Nanobody designs against a ribosomal protein L17-like protein

The target was the ribosomal protein L17-like protein from Ostreococcus.

Target sequence: MRSSTLRILASQLVTKGKVTTTLAKAMEVRKLADRLISMSKQGSVDARRRIRAYLDTDEAHTKVSVELAGRYMDQQGGYTRVTRSKRRSGDGAQLAVVEFVPSERSKTF

Starting nanobody, numbered sequentially along the chain: QVQLQESGGGLVQAGGSLRLSCAVSGITISDYNMYWYRQAPGKQRELVAIIYPAGETAYADSAKGRFTISRDNTKNTVYLQMDNLKPEDTAVYYCNAQYDSRNYWGQGTQVTVSS

Co-folded model of the target and the binder:
């Protein structure tokens, strides 16, 4: 069930631009999101198949393949950040926000 | 030396059509991911269309149903057919070739859509 949870969180991150979860899951989702963007920039048949396997909605796939790939075409890595948030009521788990960062590279020709 | 040269931009009324061309020399376009980007003044650039080496295409939501990317490998040229143009499509349009760490940009062509 953890891989299903990560897939859901990654889809939410891709479609909504940010997601809040526990710190441990946030770090895993960040790694997955960075990998998905890197694969989308490769564009090979194998890379596209892997992306579709994780992001099975057309909305999420389009956002990774077009919007996010385009945003980060000129940089390698560093597409997401994790920021600690409040602790969750009840069990006190440390929460964190995963979100995409603005592109830092100039697009000037 | 790799060169990407865009052409076909101009002024068009809303609802009209334009076809952009990107003539490429120095590389073989079917070996690269070929992209069309656009950038309006004061905004971040936006990827609008892709054609992959195997010929599969992908589009931004803002372009789906209105824009068509295609290529002619014998002319080493990529096209963007833009139909039902809207004022918000006004931007400089750039052609881009990318594969692995290699990344080449054209100089851009201005598209202006009047209301």
């Amino acid at each position: 069930m953890r891989s299903s949870t990560l897939r859901i969180l990654a889809s939410q991150l891709v479609t909504k631009g940010k997601v809040t979860t526990t710190l441990a899951k946030a770090m895993e989702v960040r790694k997955l999101a960075d990998r998905l963007i890197s694969m989308s920039k490769q564009g090979s048949v194998d890379a596209r198949r892997r992306i579709r396997a994780y992001l099975d909605t057309d909305e999420a796939h389009t956002k990774v393949s077009v919007e996010l790939a385009g945003r980060y075409m000129d940089q390698q890595g560093g597409y997401t950040r994790v920021t600690r948030s409040k602790r969750r009521s009840g069990d006190g788990a440390q929460l964190a926000v995963v979100e995409f960062v603005p592109s830092e590279r100039s697009k000037t020709f | 030396q790799v060169q990407l040269q865009e052409s076909g931009g101009g002024l068009v009324q809303a609802g009209g059509s334009l076809r952009l061309s990107c003539a490429v020399s120095g590389i073989t376009i079917s070996d690269y991911n070929m992209y069309w980007y656009r950038q309006a003044p004061g905004k971040q650039r936006e990827l609008v269309a892709i054609i992959y080496p195997a010929g599969e295409t992908a589009y931004a939501d803002s372009a789906k149903g209105r824009f068509t990317i295609s290529r002619d490998n014998t002319k080493n040229t990529v096209y963007l057919q833009m139909d039902n143009l809207k004022p918000e499509d006004t931007a400089v349009y750039y052609c881009n070739a990318q594969y692995d760490s290699r990344n080449y940009w054209g100089q851009g062509t201005q598209v202006t859509v009047s209301s």

All structures and binding effects described here were predicted by computation, and none was measured.

1. The first design carried Q98→L in CDR3 of the nanobody. Q98 donated or accepted a hydrogen bond at the backbone of target K41 and rested against target M73. The mutation was predicted to weaken binding greatly, and the starting sequence remained the working design. The variant could not be placed on the target with confidence. Leucine can offer a nonpolar surface to methionine, but its side chain cannot form hydrogen bonds, so loss of the link to the K41 backbone was a plausible cause.

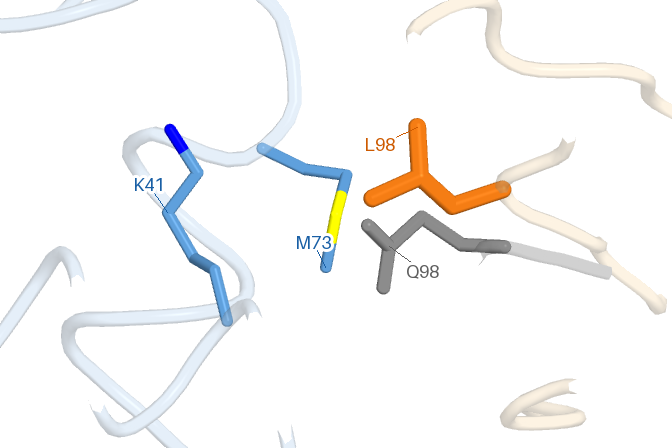
Q98→L beside target K41 and M73, with the old side chain in gray, the new one in orange and the target residues in blue. In every panel, a dashed line is a polar contact in that particular model; the discussion ignores those that don't recur across predictions.

2. A58→L changed a CDR2 alanine that only grazed V66 on a target helix. This design was expected to be a stronger binder and became the working design. L58 lay against both H61 and V66 of the target. The longer nonpolar side chain probably covered a stretch of helix surface that the methyl group of alanine could not reach.

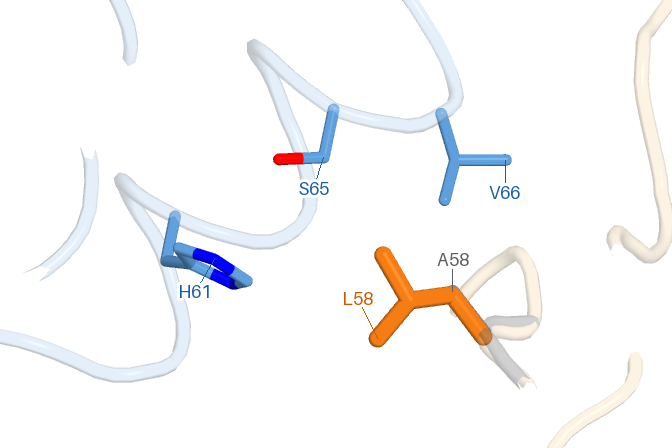
A58→L with target H61, S65 and V66.

3. L58→F altered the same position, where leucine now contacted target H61 and V66. The design was predicted to bind far worse, and L58 was retained. No reliable binding arrangement emerged. Taken with the alanine result, this suggested a preference for a medium-sized aliphatic group, with the broad, rigid phenyl ring fitting poorly against the helix.

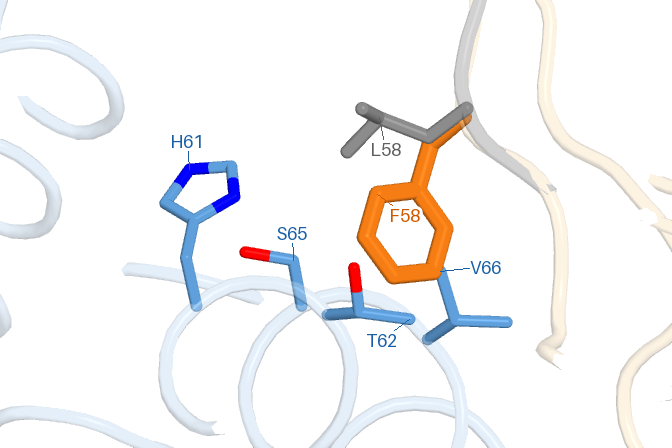
L58→F overlaid on the earlier design's pose, with target H61, T62, S65 and V66.

4. Y35→L replaced the CDR1 tyrosine that sat against M73, in a target loop. A large weakening of binding was predicted, and the working design was unchanged. The position of the variant on the target was uncertain. Leucine is hydrophobic but shorter than tyrosine, and it lacks the flat aromatic face that often pairs well with methionine. Either difference could have cost it the M73 contact.

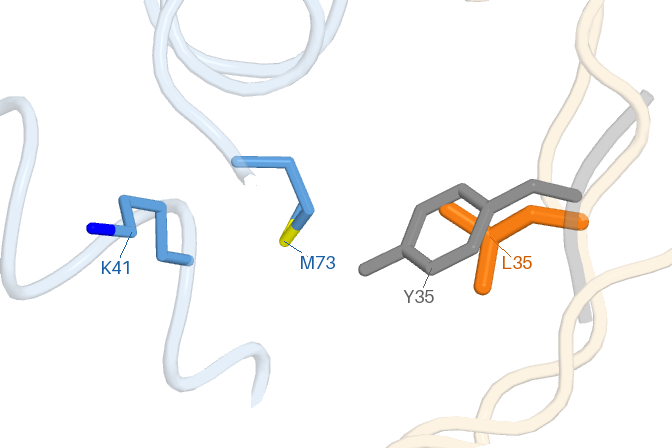
Y35→L with target K41 and M73.

5. In CDR2, Y52→T exchanged a tyrosine whose side chain lay against target G43 and R48. The design was expected to be a much weaker binder and was set aside. It yielded no dependable model of the complex. A tyrosine ring can lie close to the backbone at a glycine and alongside an arginine side chain. Threonine retained a hydroxyl group but was probably too short to do either.

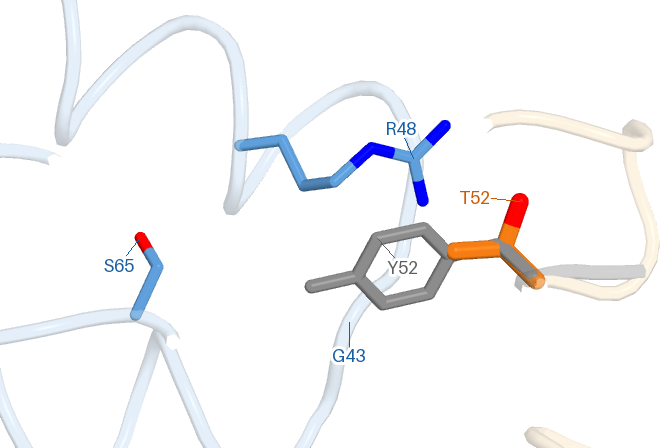
Y52→T overlaid on the earlier design's pose, with target G43, R48 and S65.

6. N103→Q lengthened a CDR3 side chain that formed a hydrogen bond with target D74. The mutation was predicted to strengthen binding, and the working design became A58→L + N103→Q. Q103 bonded to the same aspartate, so the contacts alone did not explain the gain. The extra methylene group may have let the amide reach D74 with less strain.

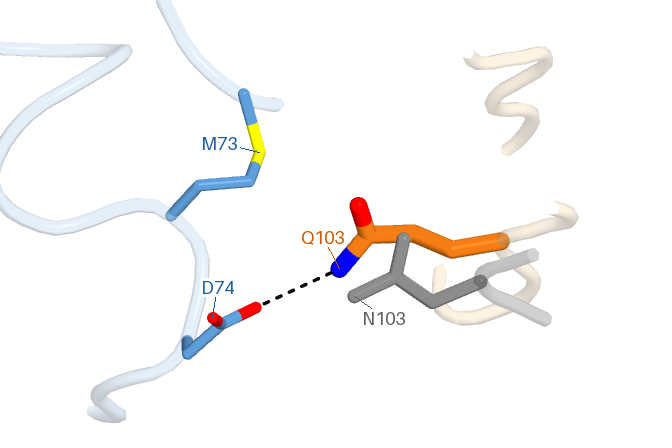
N103→Q with target M73 and D74.

7. Y52→H placed a smaller aromatic ring at the nanobody position that contacted target G43 and R48. This design was predicted to bind much worse, and tyrosine was kept. H52 still lay against R48 but no longer contacted G43. Aromatic character alone thus appeared insufficient, and the greater length and surface of tyrosine were probably needed to span both target residues.

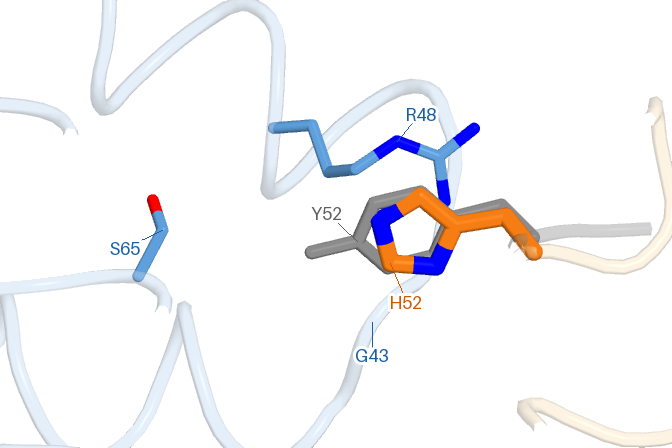
Y52→H with target G43, R48 and S65.

8. Y35→M substituted a flexible, sulfur-containing side chain for the CDR1 ring next to target M73. The result was expected to be a weaker binder and was not carried forward. M35 preserved the contact with M73, which may be why the predicted loss was smaller than with leucine. A thin, mobile chain nevertheless seemed a poorer partner for M73 than a broad, rigid ring.

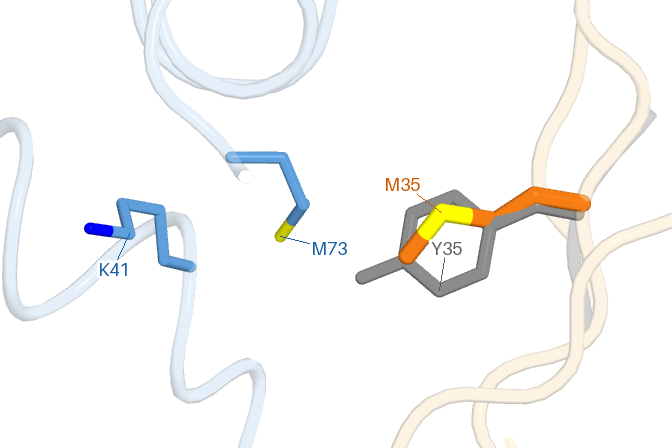
Y35→M with target K41 and M73.

9. Y52→S put a small polar residue in place of the tyrosine facing target G43 and R48. Binding was predicted to weaken sharply, and the working design stood. As with threonine, the variant had no well-defined position on the target. A hydroxyl group held close to the nanobody backbone apparently could not replace the surface supplied by the ring.

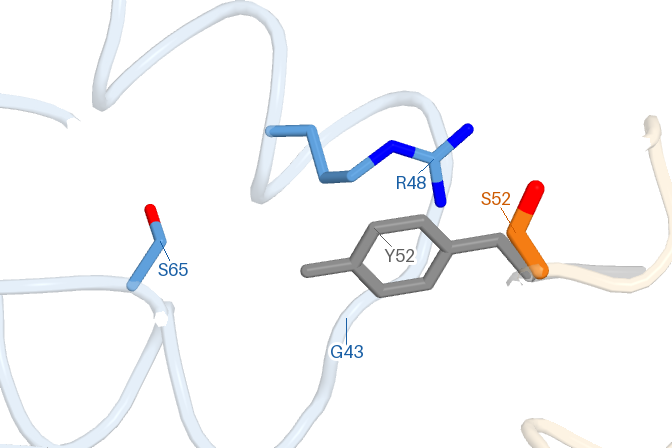
Y52→S overlaid on the earlier design's pose, with target G43, R48 and S65.

10. Y35→L was tested again, now in a working design that included Q103, with Y35 still contacting target M73. The design was predicted to bind far worse, and Y35 stayed. L35 made no lasting contact with the target. Elsewhere, nanobody L58 lost its contact with target H61, and nanobody K64 lost its hydrogen bond to target T62. These more distant changes suggested that Y35 helped to set the orientation of the whole nanobody, in addition to covering M73.

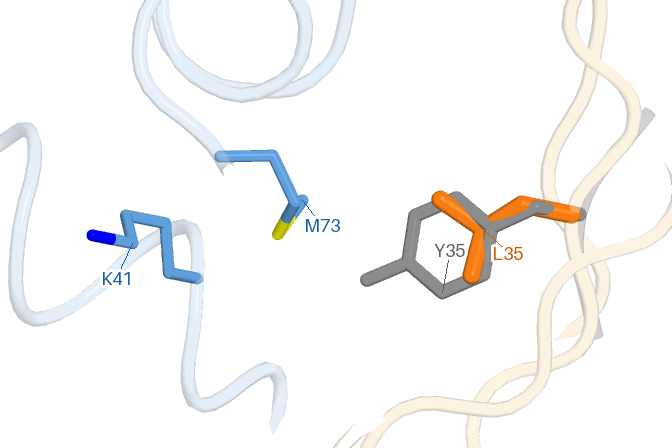
Y35→L in the Q103 background, with target K41 and M73.

11. Y52→L introduced an aliphatic side chain where the CDR2 tyrosine met target G43 and R48. The variant was expected to be a far weaker binder and was dropped. Its binding arrangement could not be established with confidence. Hydrophobic bulk had therefore served no better than a small hydroxyl side chain or a smaller ring. All of these replacements were shorter than tyrosine, consistent with a need for a long, flat side chain.

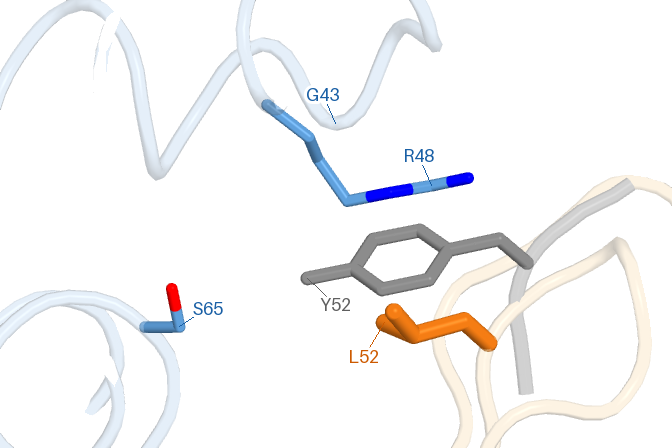
Y52→L with target G43, R48 and S65.

12. Y59→I changed a CDR2 tyrosine that made only marginal contact with target T62 and V66. Predicted binding was about the same, and the working design kept Y59. I59 brushed the same target residues, while the hydrogen bond from nanobody K64 to target T62 disappeared. The result suggested that neither the ring at position 59 nor that hydrogen bond was essential in this variant.

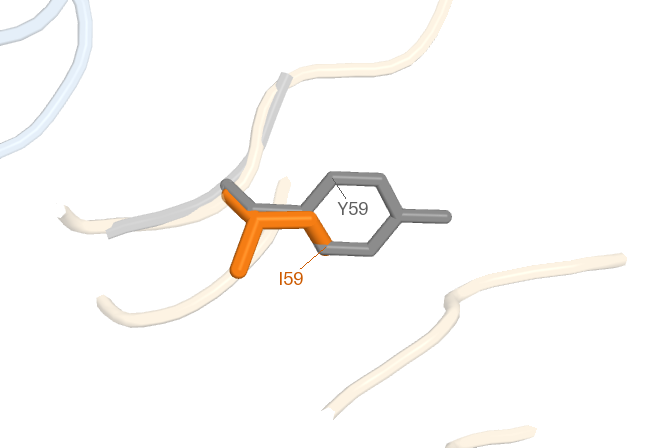
Y59→I, with no target residue near enough to be drawn.

13. Y59→M placed an unbranched side chain at the same peripheral site, where tyrosine skimmed target T62 and V66. This mutation was predicted to weaken binding and was not adopted. M59 remained in similarly light contact with those residues, so the contacts did not account for the loss.

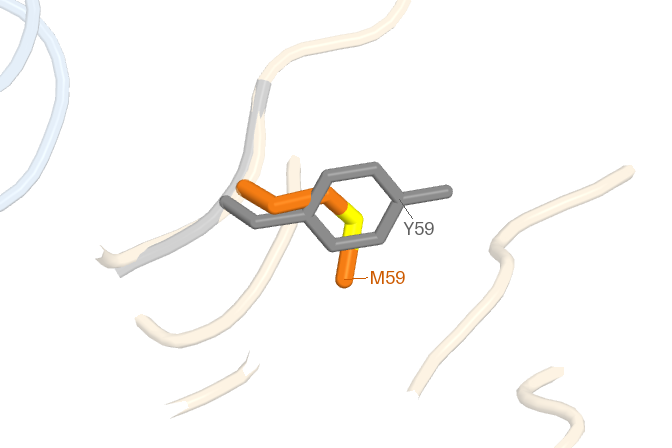
Y59→M, with no target residue within drawing distance.

14. Y59→L was another replacement of the tyrosine lying loosely beside target T62 and V66. The design was expected to bind about as well as the working design, which was retained. L59 also made only glancing contact with these residues. Position 59 thus tolerated both branched aliphatic residues tested but gained from neither, probably because it lay too far from the helix to bury much target surface.

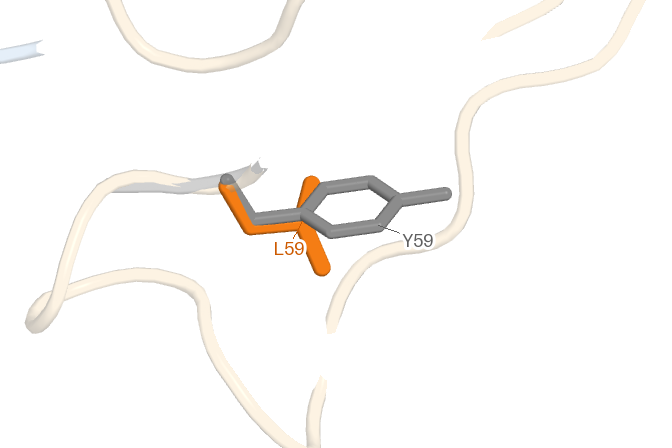
Y59→L, with no target residue close enough to appear.

15. Y99→R introduced a positive charge in CDR3, at a tyrosine that had no persistent contact with the target. The design was predicted to bind better, and the working design became A58→L + Y99→R + N103→Q. R99 had no persistent target contact either, leaving the gain without a direct explanation. An effect on the shape of CDR3, which also carried the hydrogen-bonding residues Q98 and Q103, was possible but was not demonstrated.

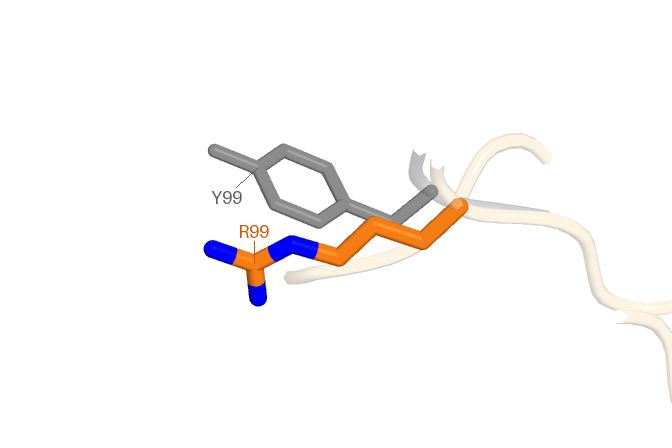
Y99→R, with no target residue near enough to be shown.

16. P53→A replaced a CDR2 proline that adjoined Y52 in the nanobody but did not itself engage the target steadily. The mutation was predicted to leave binding essentially unchanged, and P53 was kept. A53 likewise formed no stable target contact. The backbone constraint imposed by proline appeared unnecessary for presenting the neighboring tyrosine.

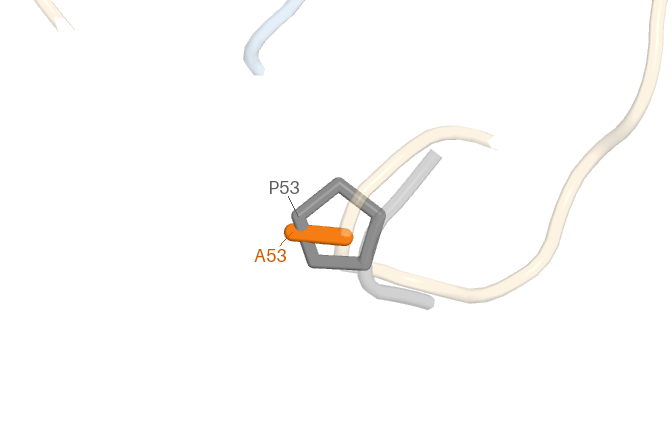
P53→A, with no target residue close enough to be drawn.

17. I50→Y enlarged a CDR2 residue that, in the working design, lightly touched target S65 and V66. The design was expected to be a much weaker binder, and I50 was retained. No trustworthy placement on the target was obtained. Tyrosine may have crowded the helix or the nearby nanobody side chains, in which case the light contact made by isoleucine had not signified room for a large ring.

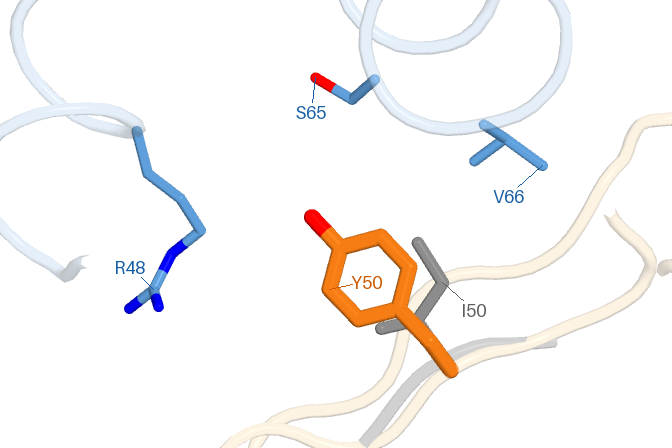
I50→Y with target R48, S65 and V66.

The best design overall carried A58→L + Y99→R + N103→Q. It was predicted to bind far better than the starting nanobody, and its interface was modelled with confidence.

Final nanobody sequence: QVQLQESGGGLVQAGGSLRLSCAVSGITISDYNMYWYRQAPGKQRELVAIIYPAGETLYADSAKGRFTISRDNTKNTVYLQMDNLKPEDTAVYYCNAQRDSRQYWGQGTQVTVSS

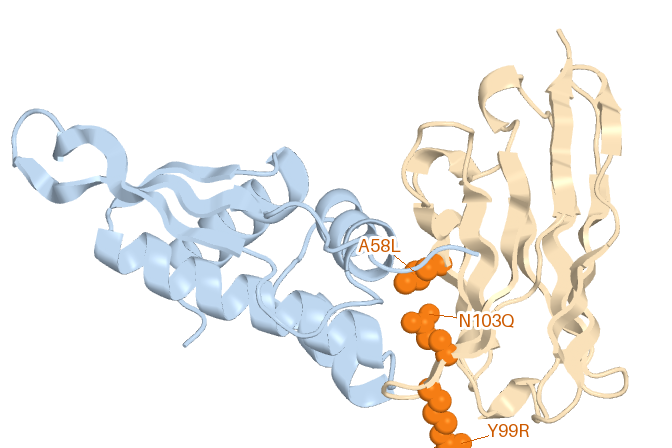
The whole final complex, with the target in pale blue, the nanobody in pale orange and the side chains that differ from the start as orange spheres.

The predictions favored a binder that matched each part of the site with a side chain of particular size and shape. Tyrosine was preferred at nanobody position 52, against target G43 and R48, and at position 35, against target M73. Along the target helix, position 58 was best served by leucine, which reached H61 and V66. Glutamine was favored at position 98, where it bonded to the backbone of target K41, and at position 103, where it bonded to target D74. Arginine was favored over tyrosine at position 99, although no direct contact explained why.

The rest of the modelled interface was never mutated, so its preferences remained untested. Nanobody E56 and R45 formed salt bridges with target R48 and D74, respectively. Nanobody N33 formed a hydrogen bond to the backbone of target Q42, and nanobody K64 formed one to target T62. In the framework, Y37 and L47 covered target G70, L47 also met target V66, and Y94 and W105 lay against target F109.

The predictions argued against smaller replacements for nanobody Y35 or Y52, against a nonpolar residue such as leucine at position 98, and against large rings at positions 50 and 58. The substitutions tested at positions 53 and 59 offered no predicted gain, and methionine at position 59 was unfavorable.